Q: The target is a catechol 2,3-dioxygenase-like lactoylglutathione lyase family enzyme from Pseudomonadota.

Target sequence: MLHHISFAVTDLARSIAFYDAVMAPLGFRRVWSHDSGAGYGIEDDNESFAIKQRELVQISPSGFHLAFAAPTQDAVVAFHAAALAQGGSDKGAPGLRPDYGDAYFAAFVLDPDGYWIEAVINGR

Starting nanobody sequence: EVQLVESGGGLVQPGGSLRLSCAASGFTYSDVLLGWFRQAPGQEREFVAAIIIVNDSPDYSDSAEGRFTISRDNAKNTVYLQMNSLKPEDTGVYFCARLLFDRGNRYEFVWGQGTQVTVSS

This is the structural model for those sequences.
């Protein structure tokens, strides 16, 4: 379905520290990096999510967010805690979201640039 | 090595109360989260309650909200879970957990051995 997503970020080192921390509990790792970007995924050089340094970052003012798949509830909890420790902002503590489904367990944060991101496990 | 020891579990009637304790021992890294999870036989481990260290803020699962209270005593390196209005569906092994940040930029859970809570008439 989606091959990959790329975010523009204003401070690559800050965003690498953030995404290294939040991706690891989800089972993802930094699979490449260079002076102006980094990629996250499972296999070397094969990212599903990337960050790229830009001088100007503009994020949709409403409706945009990106959800990462989580393998367990404890991964969702760790994602949220790691994000807050690394400069993210709380937008929804780990919990069930019955409006999205009976088994939908998710957490929501803003990343350091203000992107809405989510970790979710659905149907376990 | 960081070790966690849970206590306070037991058999209680529906509507009763229990207080779980978790004493940490050994070496402490930068703690990010202190919390409780539970597991019934044949089910996945599920979140109950946690304290997010950076803002000292408690989070509760939907099933725990309003009935359980998490707190900590930093002087004793101990975290508590006060469980009130217990129901049979609260039955399970309760695990204390710490989420630690190590020097390799990794977040790792440290789990206790668990304490059994049984709610039945």
């Amino acid at each position: 379905m989606l091959h990959h997503i790329s975010f523009a970020v204003t401070d690559l080192a800050r965003s690498i520290a953030f995404y290294d921390a939040v991706m690891a509990p989800l089972g993802f790792r930094r699979v490449w990096s260079h002076d102006s970007g980094a990629g996250y995924g499972i296999e070397d050089d094969n990212e599903s999510f990337a960050i790229k340094q830009r001088e100007l970052v503009q994020i949709s003012p409403s409706g945009f967010h990106l959800a990462f798949a989580a393998p367990t509830q404890d991964a969702v909890v760790a994602f949220h805690a790691a994000a807050l420790a690394q400069g993210g902002s709380d937008k929804g503590a780990p919990g069930l979201r019955p409006d999205y489904g009976d088994a939908y367990f998710a957490a929501f944060v803003l990343d350091p640039d203000g992107y809405w991101i989510e970790a979710v496990i659905n149907g376990r | 090595e960081v070790q966690l020891v849970e206590s306070g579990g037991g058999l209680v009637q529906p509507g009763g109360s229990l207080r779980l304790s978790c004493a940490a021992s050994g070496f402490t890294y930068s703690d990010v989260l202190l919390g409780w999870f539970r597991q019934a036989p044949g089910q996945e481990r599920e979140f109950v309650a946690a304290i997010i260290i950076v803002n000292d803020s408690p989070d509760y699962s939907d099933s725990a909200e309003g009935r359980f209270t998490i707190s900590r005593d930093n002087a004793k390196n101990t975290v508590y879970l006060q469980m009130n209005s217990l129901k049979p569906e609260d039955t399970g092994v309760y695990f204390c957990a710490r989420l630690l940040f190590d020097r390799g930029n990794r977040y790792e859970f440290v789990w206790g051995q668990g304490t059994q809570v049984t709610v039945s008439s």

A: Every structure here, and every verdict on whether a mutation strengthens, weakens or maintains binding, is computed rather than measured.

Q: Numbering sequentially along each chain, what do the nanobody mutations V54L in CDR2 and F109N in CDR3 do?

A: The candidate ranks far worse, so the starting design remains the template. The binder's Val54 rests against target Leu84, and its Phe109 against target Asp74 and Ala78, but the candidate cannot be placed reliably. Trading an aromatic ring for a small polar amide may be costly, though neither mutation is isolated.

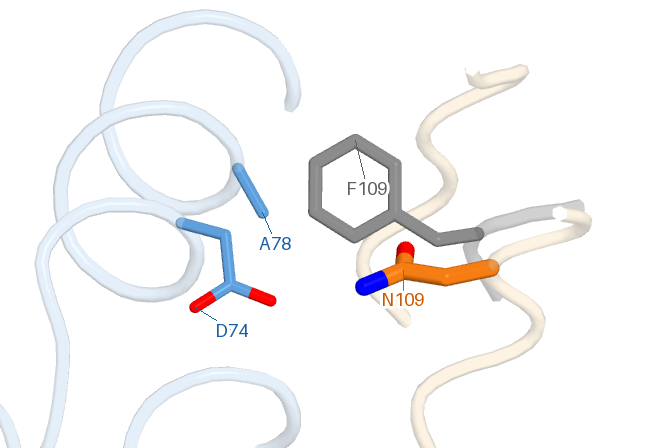
F109N is overlaid on the template's pose, with the old side chain gray, the new one orange, and target Asp74 and Ala78 blue. Dashes in these pictures mark polar contacts in a single prediction; the text goes by what most predictions agree on, which may be fewer bonds.

Q: What about N105G in CDR3?

A: It is predicted to bind far more tightly and becomes the template. The binder's Asn105 only grazes target Asp20, and glycine makes no lasting contact, but binder Tyr107 gains packing against target Ala85. Glycine's backbone freedom may let the loop settle more comfortably.

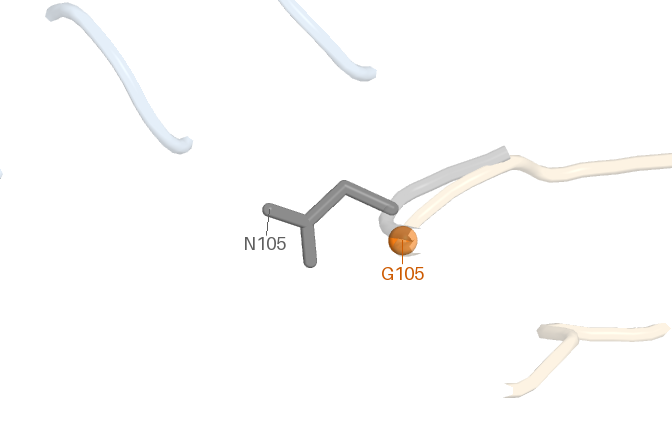
N105G is shown with no target residue near enough to draw.

Q: How does N55S in CDR2 fare with L99N in CDR3?

A: Predicted binding is much weaker, and both are dropped. In the template, Asn55 just brushes target Leu84, while Leu99 sits against Ala78 on a target helix. No dependable pose emerges for the candidate. I suspect L99N, since an alanine methyl group offers an amide no hydrogen bond.

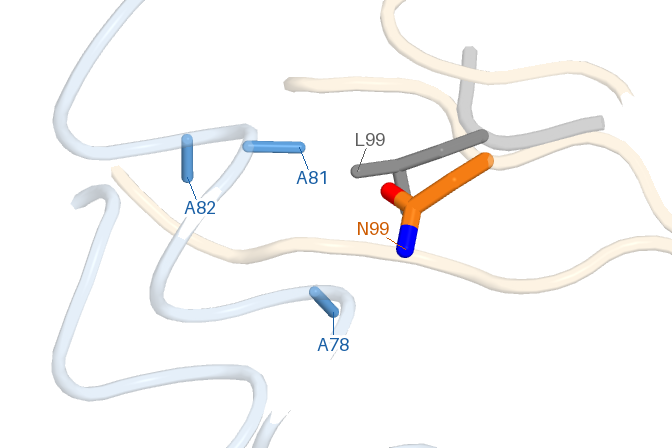
L99N is overlaid on the template's pose beside target Ala78, Ala81 and Ala82.

Q: And D59R in CDR2 with L99V?

A: This pair ranks far worse and is set aside. The template's Asp59 touches Ala93 in a target loop and its Leu99 meets target Ala78, whereas the candidate's placement is uncertain. Valine may be too short, or arginine too bulky; the effects cannot be separated.

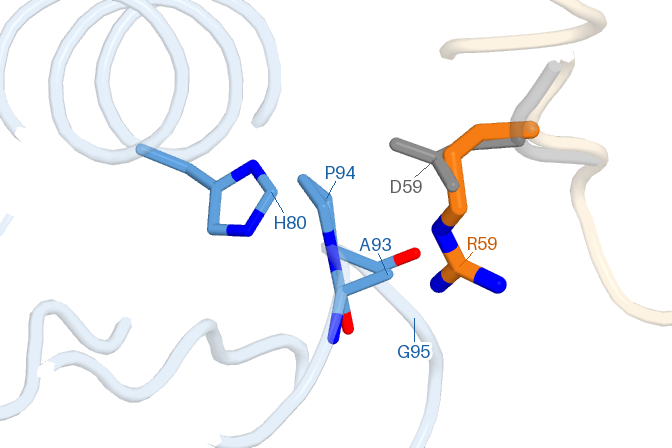
D59R is overlaid on the template's pose near target His80, Ala93 and Pro94.

Q: What comes of D31E in CDR1 with S57K and P58L in CDR2?

A: The candidate is predicted to bind better, and all three mutations enter the template. Binder Ser57 has no stable partner, but the longer, positive lysine forms a salt bridge with Asp90 on a target strand. Binder positions 31 and 58 make no regular contact before or after, and its Ile52 loses touch with target Ala81. The bridge is a plausible cause, though not an isolated one.

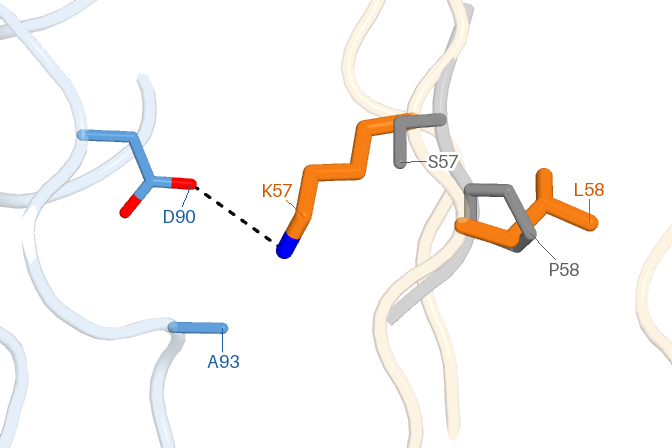
S57K and P58L appear with target Asp90 and Ala93.

Q: What happens with V32L and L33A, both in CDR1?

A: It ranks much worse, so the template stands. By now the binder's Val32 lies against target Ala85 and its Leu33 against target Ala81, one helical turn apart. The candidate has no trustworthy pose. Lengthening one side chain while trimming its neighbor may spoil the fit along that helix.

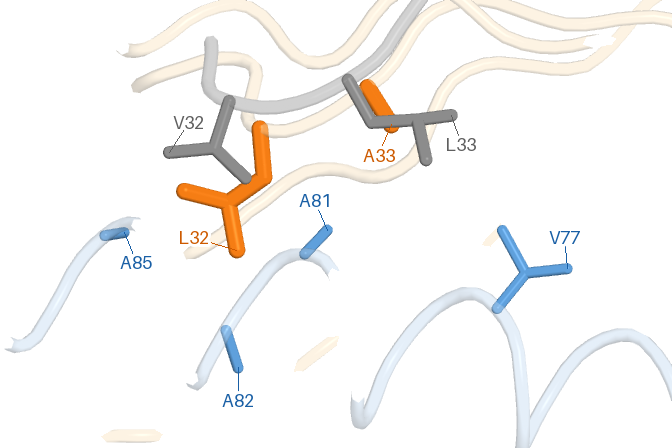
V32L and L33A are drawn with target Val77, Ala81, Ala82 and Ala85.

Q: How about V32I with R103S in CDR3?

A: Tighter binding is predicted, and this is the new template. Where the binder's valine meets only target Ala85, Ile32 also covers target Ala81 and Ala82. Binder position 103 has no steady contact either way, while binder Arg106 gains packing on target Ala24. Isoleucine's extra carbon probably fills space over the small alanines, although R103S may contribute.

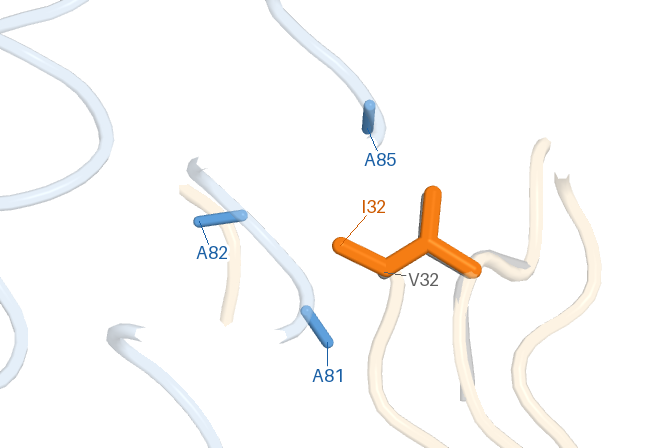
V32I is shown against target Ala81, Ala82 and Ala85.

Q: What does N55S do alongside Y107N in CDR3?

A: The candidate is predicted to bind far more weakly and is not kept. The template's Asn55 now has no lasting contact, but its Tyr107 packs against target Ala21 and Ala82 and hydrogen-bonds to target Gln86. No reliable complex results after mutation. Asparagine probably lacks the reach and broad surface to do both of tyrosine's jobs.

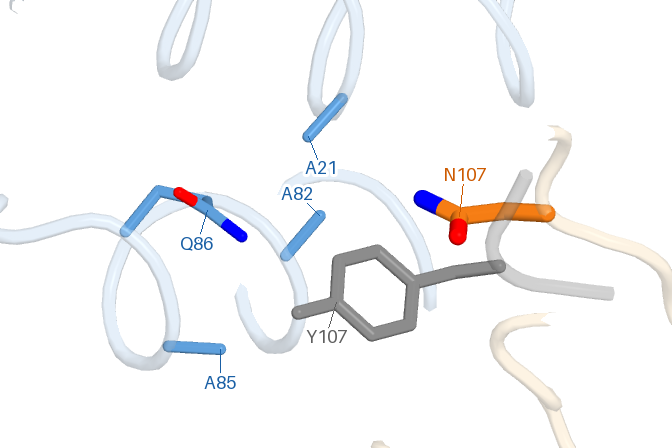
Y107N appears among target Ala21, Ala82, Ala85 and Gln86.

Q: And K57H with Y107H?

A: That ranks far worse, leaving the template unchanged. It replaces both the lysine paired with target Asp90 and the tyrosine bonded to target Gln86, and its binding position is unresolved. Histidine is shorter than either and mostly uncharged at neutral pH, so it may substitute poorly at both sites.

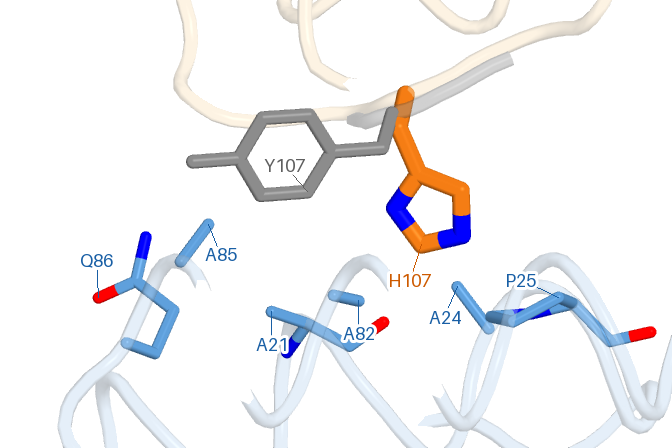
Y107H is drawn with target residues including Ala21, Ala82 and Gln86.

Q: Where does a candidate with I32L, V54P and K57R land?

A: It ranks worse and is not carried forward. Binder Leu32 still meets target Ala81, Ala82 and Ala85, and Arg57 keeps the bridge to target Asp90 while packing against it. However, the binder's Pro54 loses valine's contact with target Leu84, and its Asp59 leaves target Ala93. Those losses may matter, as may leucine's different shape.

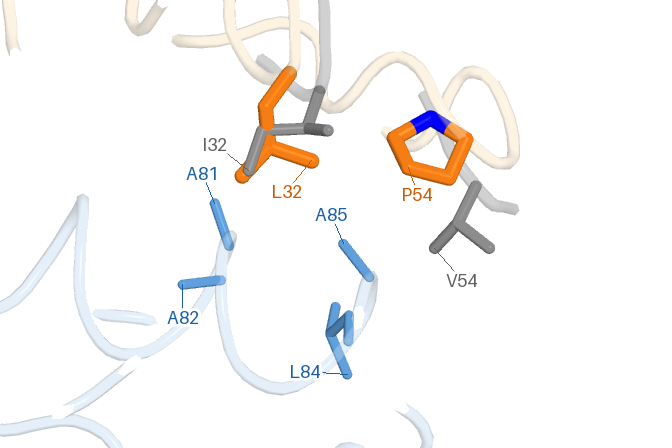
I32L and V54P are shown with target Ala81, Ala82, Leu84 and Ala85.

Q: What does I32F do alone?

A: Predicted binding is much worse, so isoleucine stays. Binder Phe32 retains target Ala85 but gives up Ala81 and Ala82. Elsewhere, the binder's Leu33 and Phe109 pick up target Val77, and its Arg106 loses target Ala24. The ring seems too large to lie closely on this helix and may shift the surrounding interface.

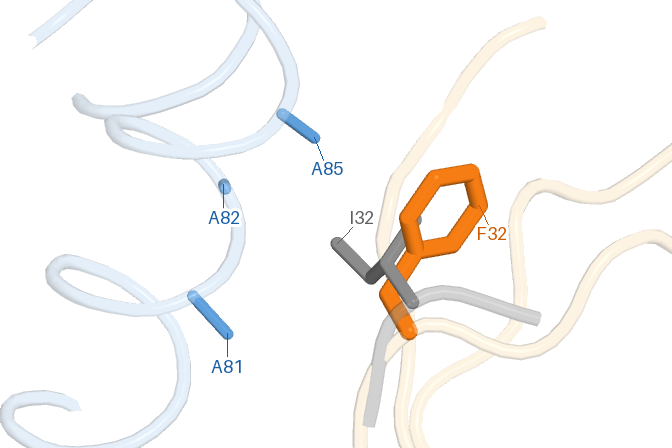
I32F appears beside target Ala81, Ala82 and Ala85.

Q: And D59E alone?

A: It ranks about the same, and the template keeps Asp59. Either binder side chain touches target Ala93, but the longer glutamate also brings its negative charge near target Asp90. Any repulsion is apparently small or offset.

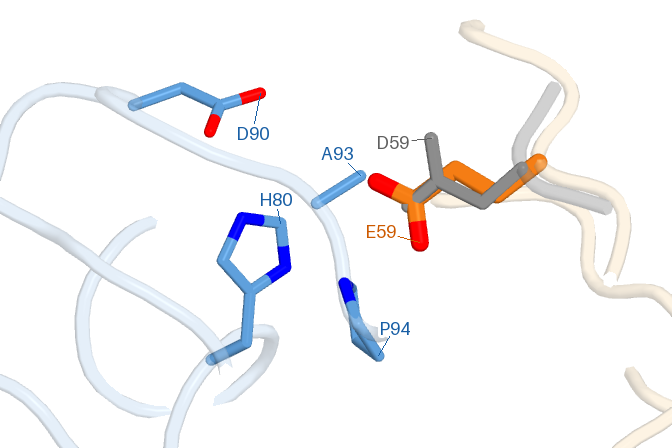
D59E is drawn with target His80, Asp90, Ala93 and Pro94.

Q: What about I32L by itself?

A: This candidate is predicted to bind more weakly and is dropped. Binder Leu32 holds on to target Ala85 but loses Ala81 and Ala82. Leucine and isoleucine are the same size, which suggests that branching close to the backbone suits this surface better.

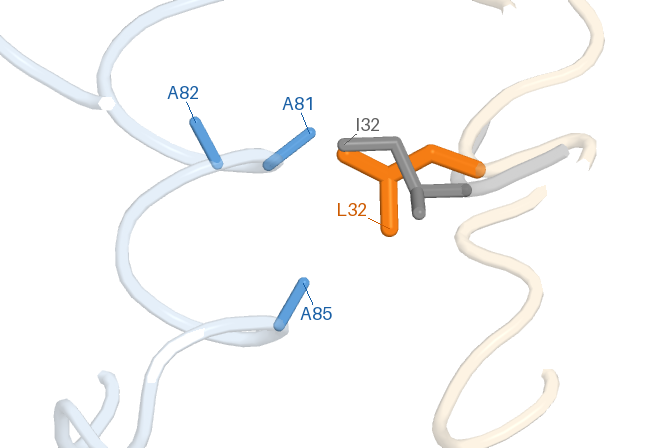
I32L is shown next to target Ala81, Ala82 and Ala85.

Q: How do L99D, Y107N and F109L fare together in CDR3?

A: They rank far worse, and none is kept. In the template these positions cover target Ala21, Asp74, Ala78 and Ala82 and hydrogen-bond to target Gln86; the candidate finds no convincing pose. Removing aromatic rings and putting a charge against a nonpolar patch could each hurt, but their shares are unknown.

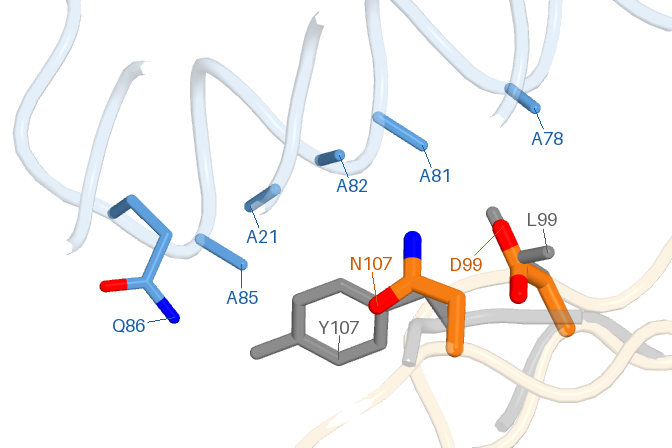
Y107N and L99D are overlaid on the template's pose near target Ala21, Ala78, Ala82 and Gln86.

Q: What follows from I53T and K57R in CDR2 with G104R in CDR3?

A: Predicted binding is essentially unchanged, and the template stays. Binder positions 53 and 104 have no stable target partner before or after. Arg57 preserves the bridge to target Asp90, though binder Asp59 loses target Ala93. Either long, positive side chain appears workable at binder position 57.

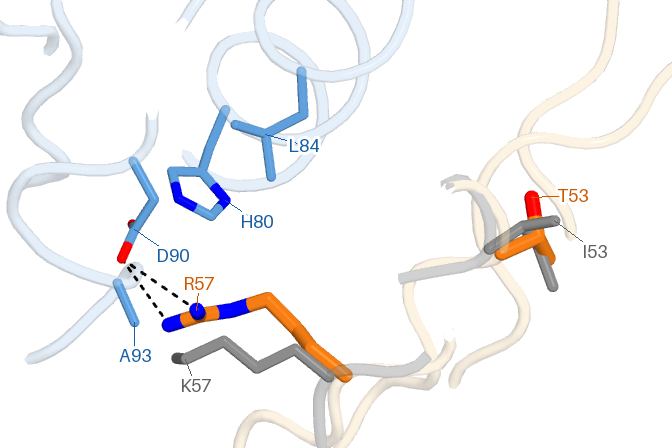
K57R and I53T appear with target His80, Leu84, Asp90 and Ala93.

Q: And I32L with V54P, leaving the binder's Lys57 in place?

A: The pair ranks worse and is not adopted. Binder Leu32 keeps only target Ala85, while Pro54 touches target Leu84, as valine does, and also Ala85. The binder's Leu33 gains target Val77, and its Asn55 meets target Leu84 and hydrogen-bonds to target Asp90. But binder Lys57 loses its salt bridge, and binder Arg106 leaves target Ala24. The new contacts apparently fail to compensate. Since I32L alone also ranks worse, proline's own effect is unclear.

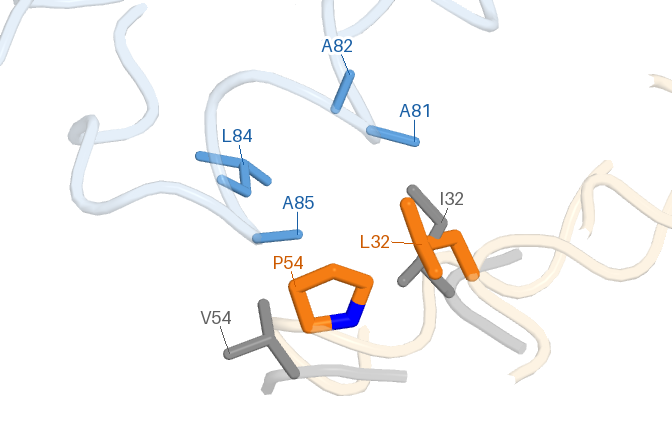
I32L and V54P are drawn beside target Ala81, Ala82, Leu84 and Ala85.

Q: What do S30G and L33F in CDR1 do?

A: The candidate is predicted to bind far worse, so neither is retained. Binder position 30 has no steady contact in either form, and Phe33 touches target Ala81 as leucine does, but the nanobody sits in a different pose. These contacts alone do not explain the drop; the larger ring may force the repositioning.

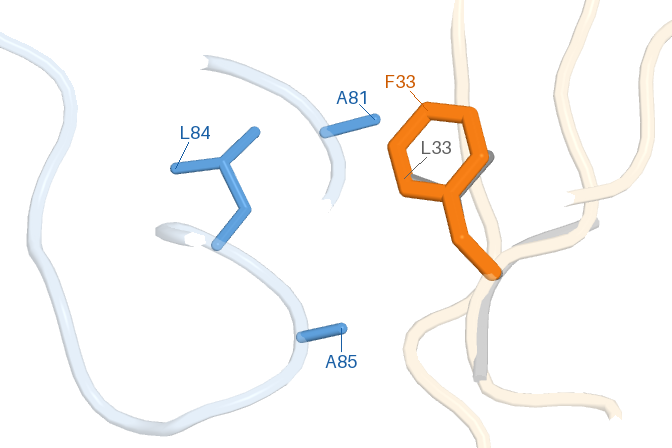
L33F is shown with target Ala81, Leu84 and Ala85, with the template overlaid on the candidate's pose.

Q: Which design ranks best overall?

A: The template carrying D31E, V32I, S57K, P58L, R103S and N105G. It is predicted to bind far better than the start, and its interface is modelled with confidence.

Final sequence: EVQLVESGGGLVQPGGSLRLSCAASGFTYSEILLGWFRQAPGQEREFVAAIIIVNDKLDYSDSAEGRFTISRDNAKNTVYLQMNSLKPEDTGVYFCARLLFDSGGRYEFVWGQGTQVTVSS

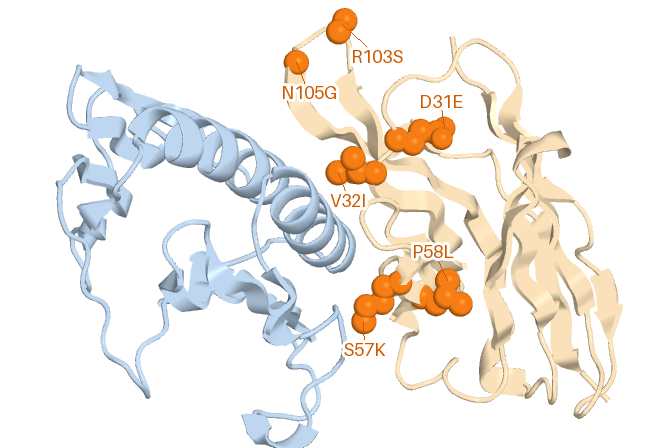
The whole final complex shows the target in pale blue and the binder in pale orange, with side chains that differ from the start as orange spheres.

Q: What does this target want from a binder?

A: The predictions favor closely fitted nonpolar side chains over its alanine-rich helical surface. On the binder, that means isoleucine at 32, leucine at 33 and 99, valine at 54 and phenylalanine at 109, plus tyrosine at 107 to combine packing with a hydrogen bond to target Gln86. They also favor glycine at binder position 105, and lysine or arginine at 57, facing target Asp90. Most of these preferences rest on combined mutations, with positions 32 and 105 the best isolated.

The binder's framework also takes part, though no candidate varies it. Its Phe37, Phe47 and Trp111 together cover target Asp74, Val77 and Phe105, and its Arg45 forms a salt bridge with target Asp74.

On the binder, the predictions argue against leucine or phenylalanine at 32 and, less directly, against resizing Leu33, shortening Leu99 or making it polar, and replacing Tyr107 or Phe109 with smaller side chains.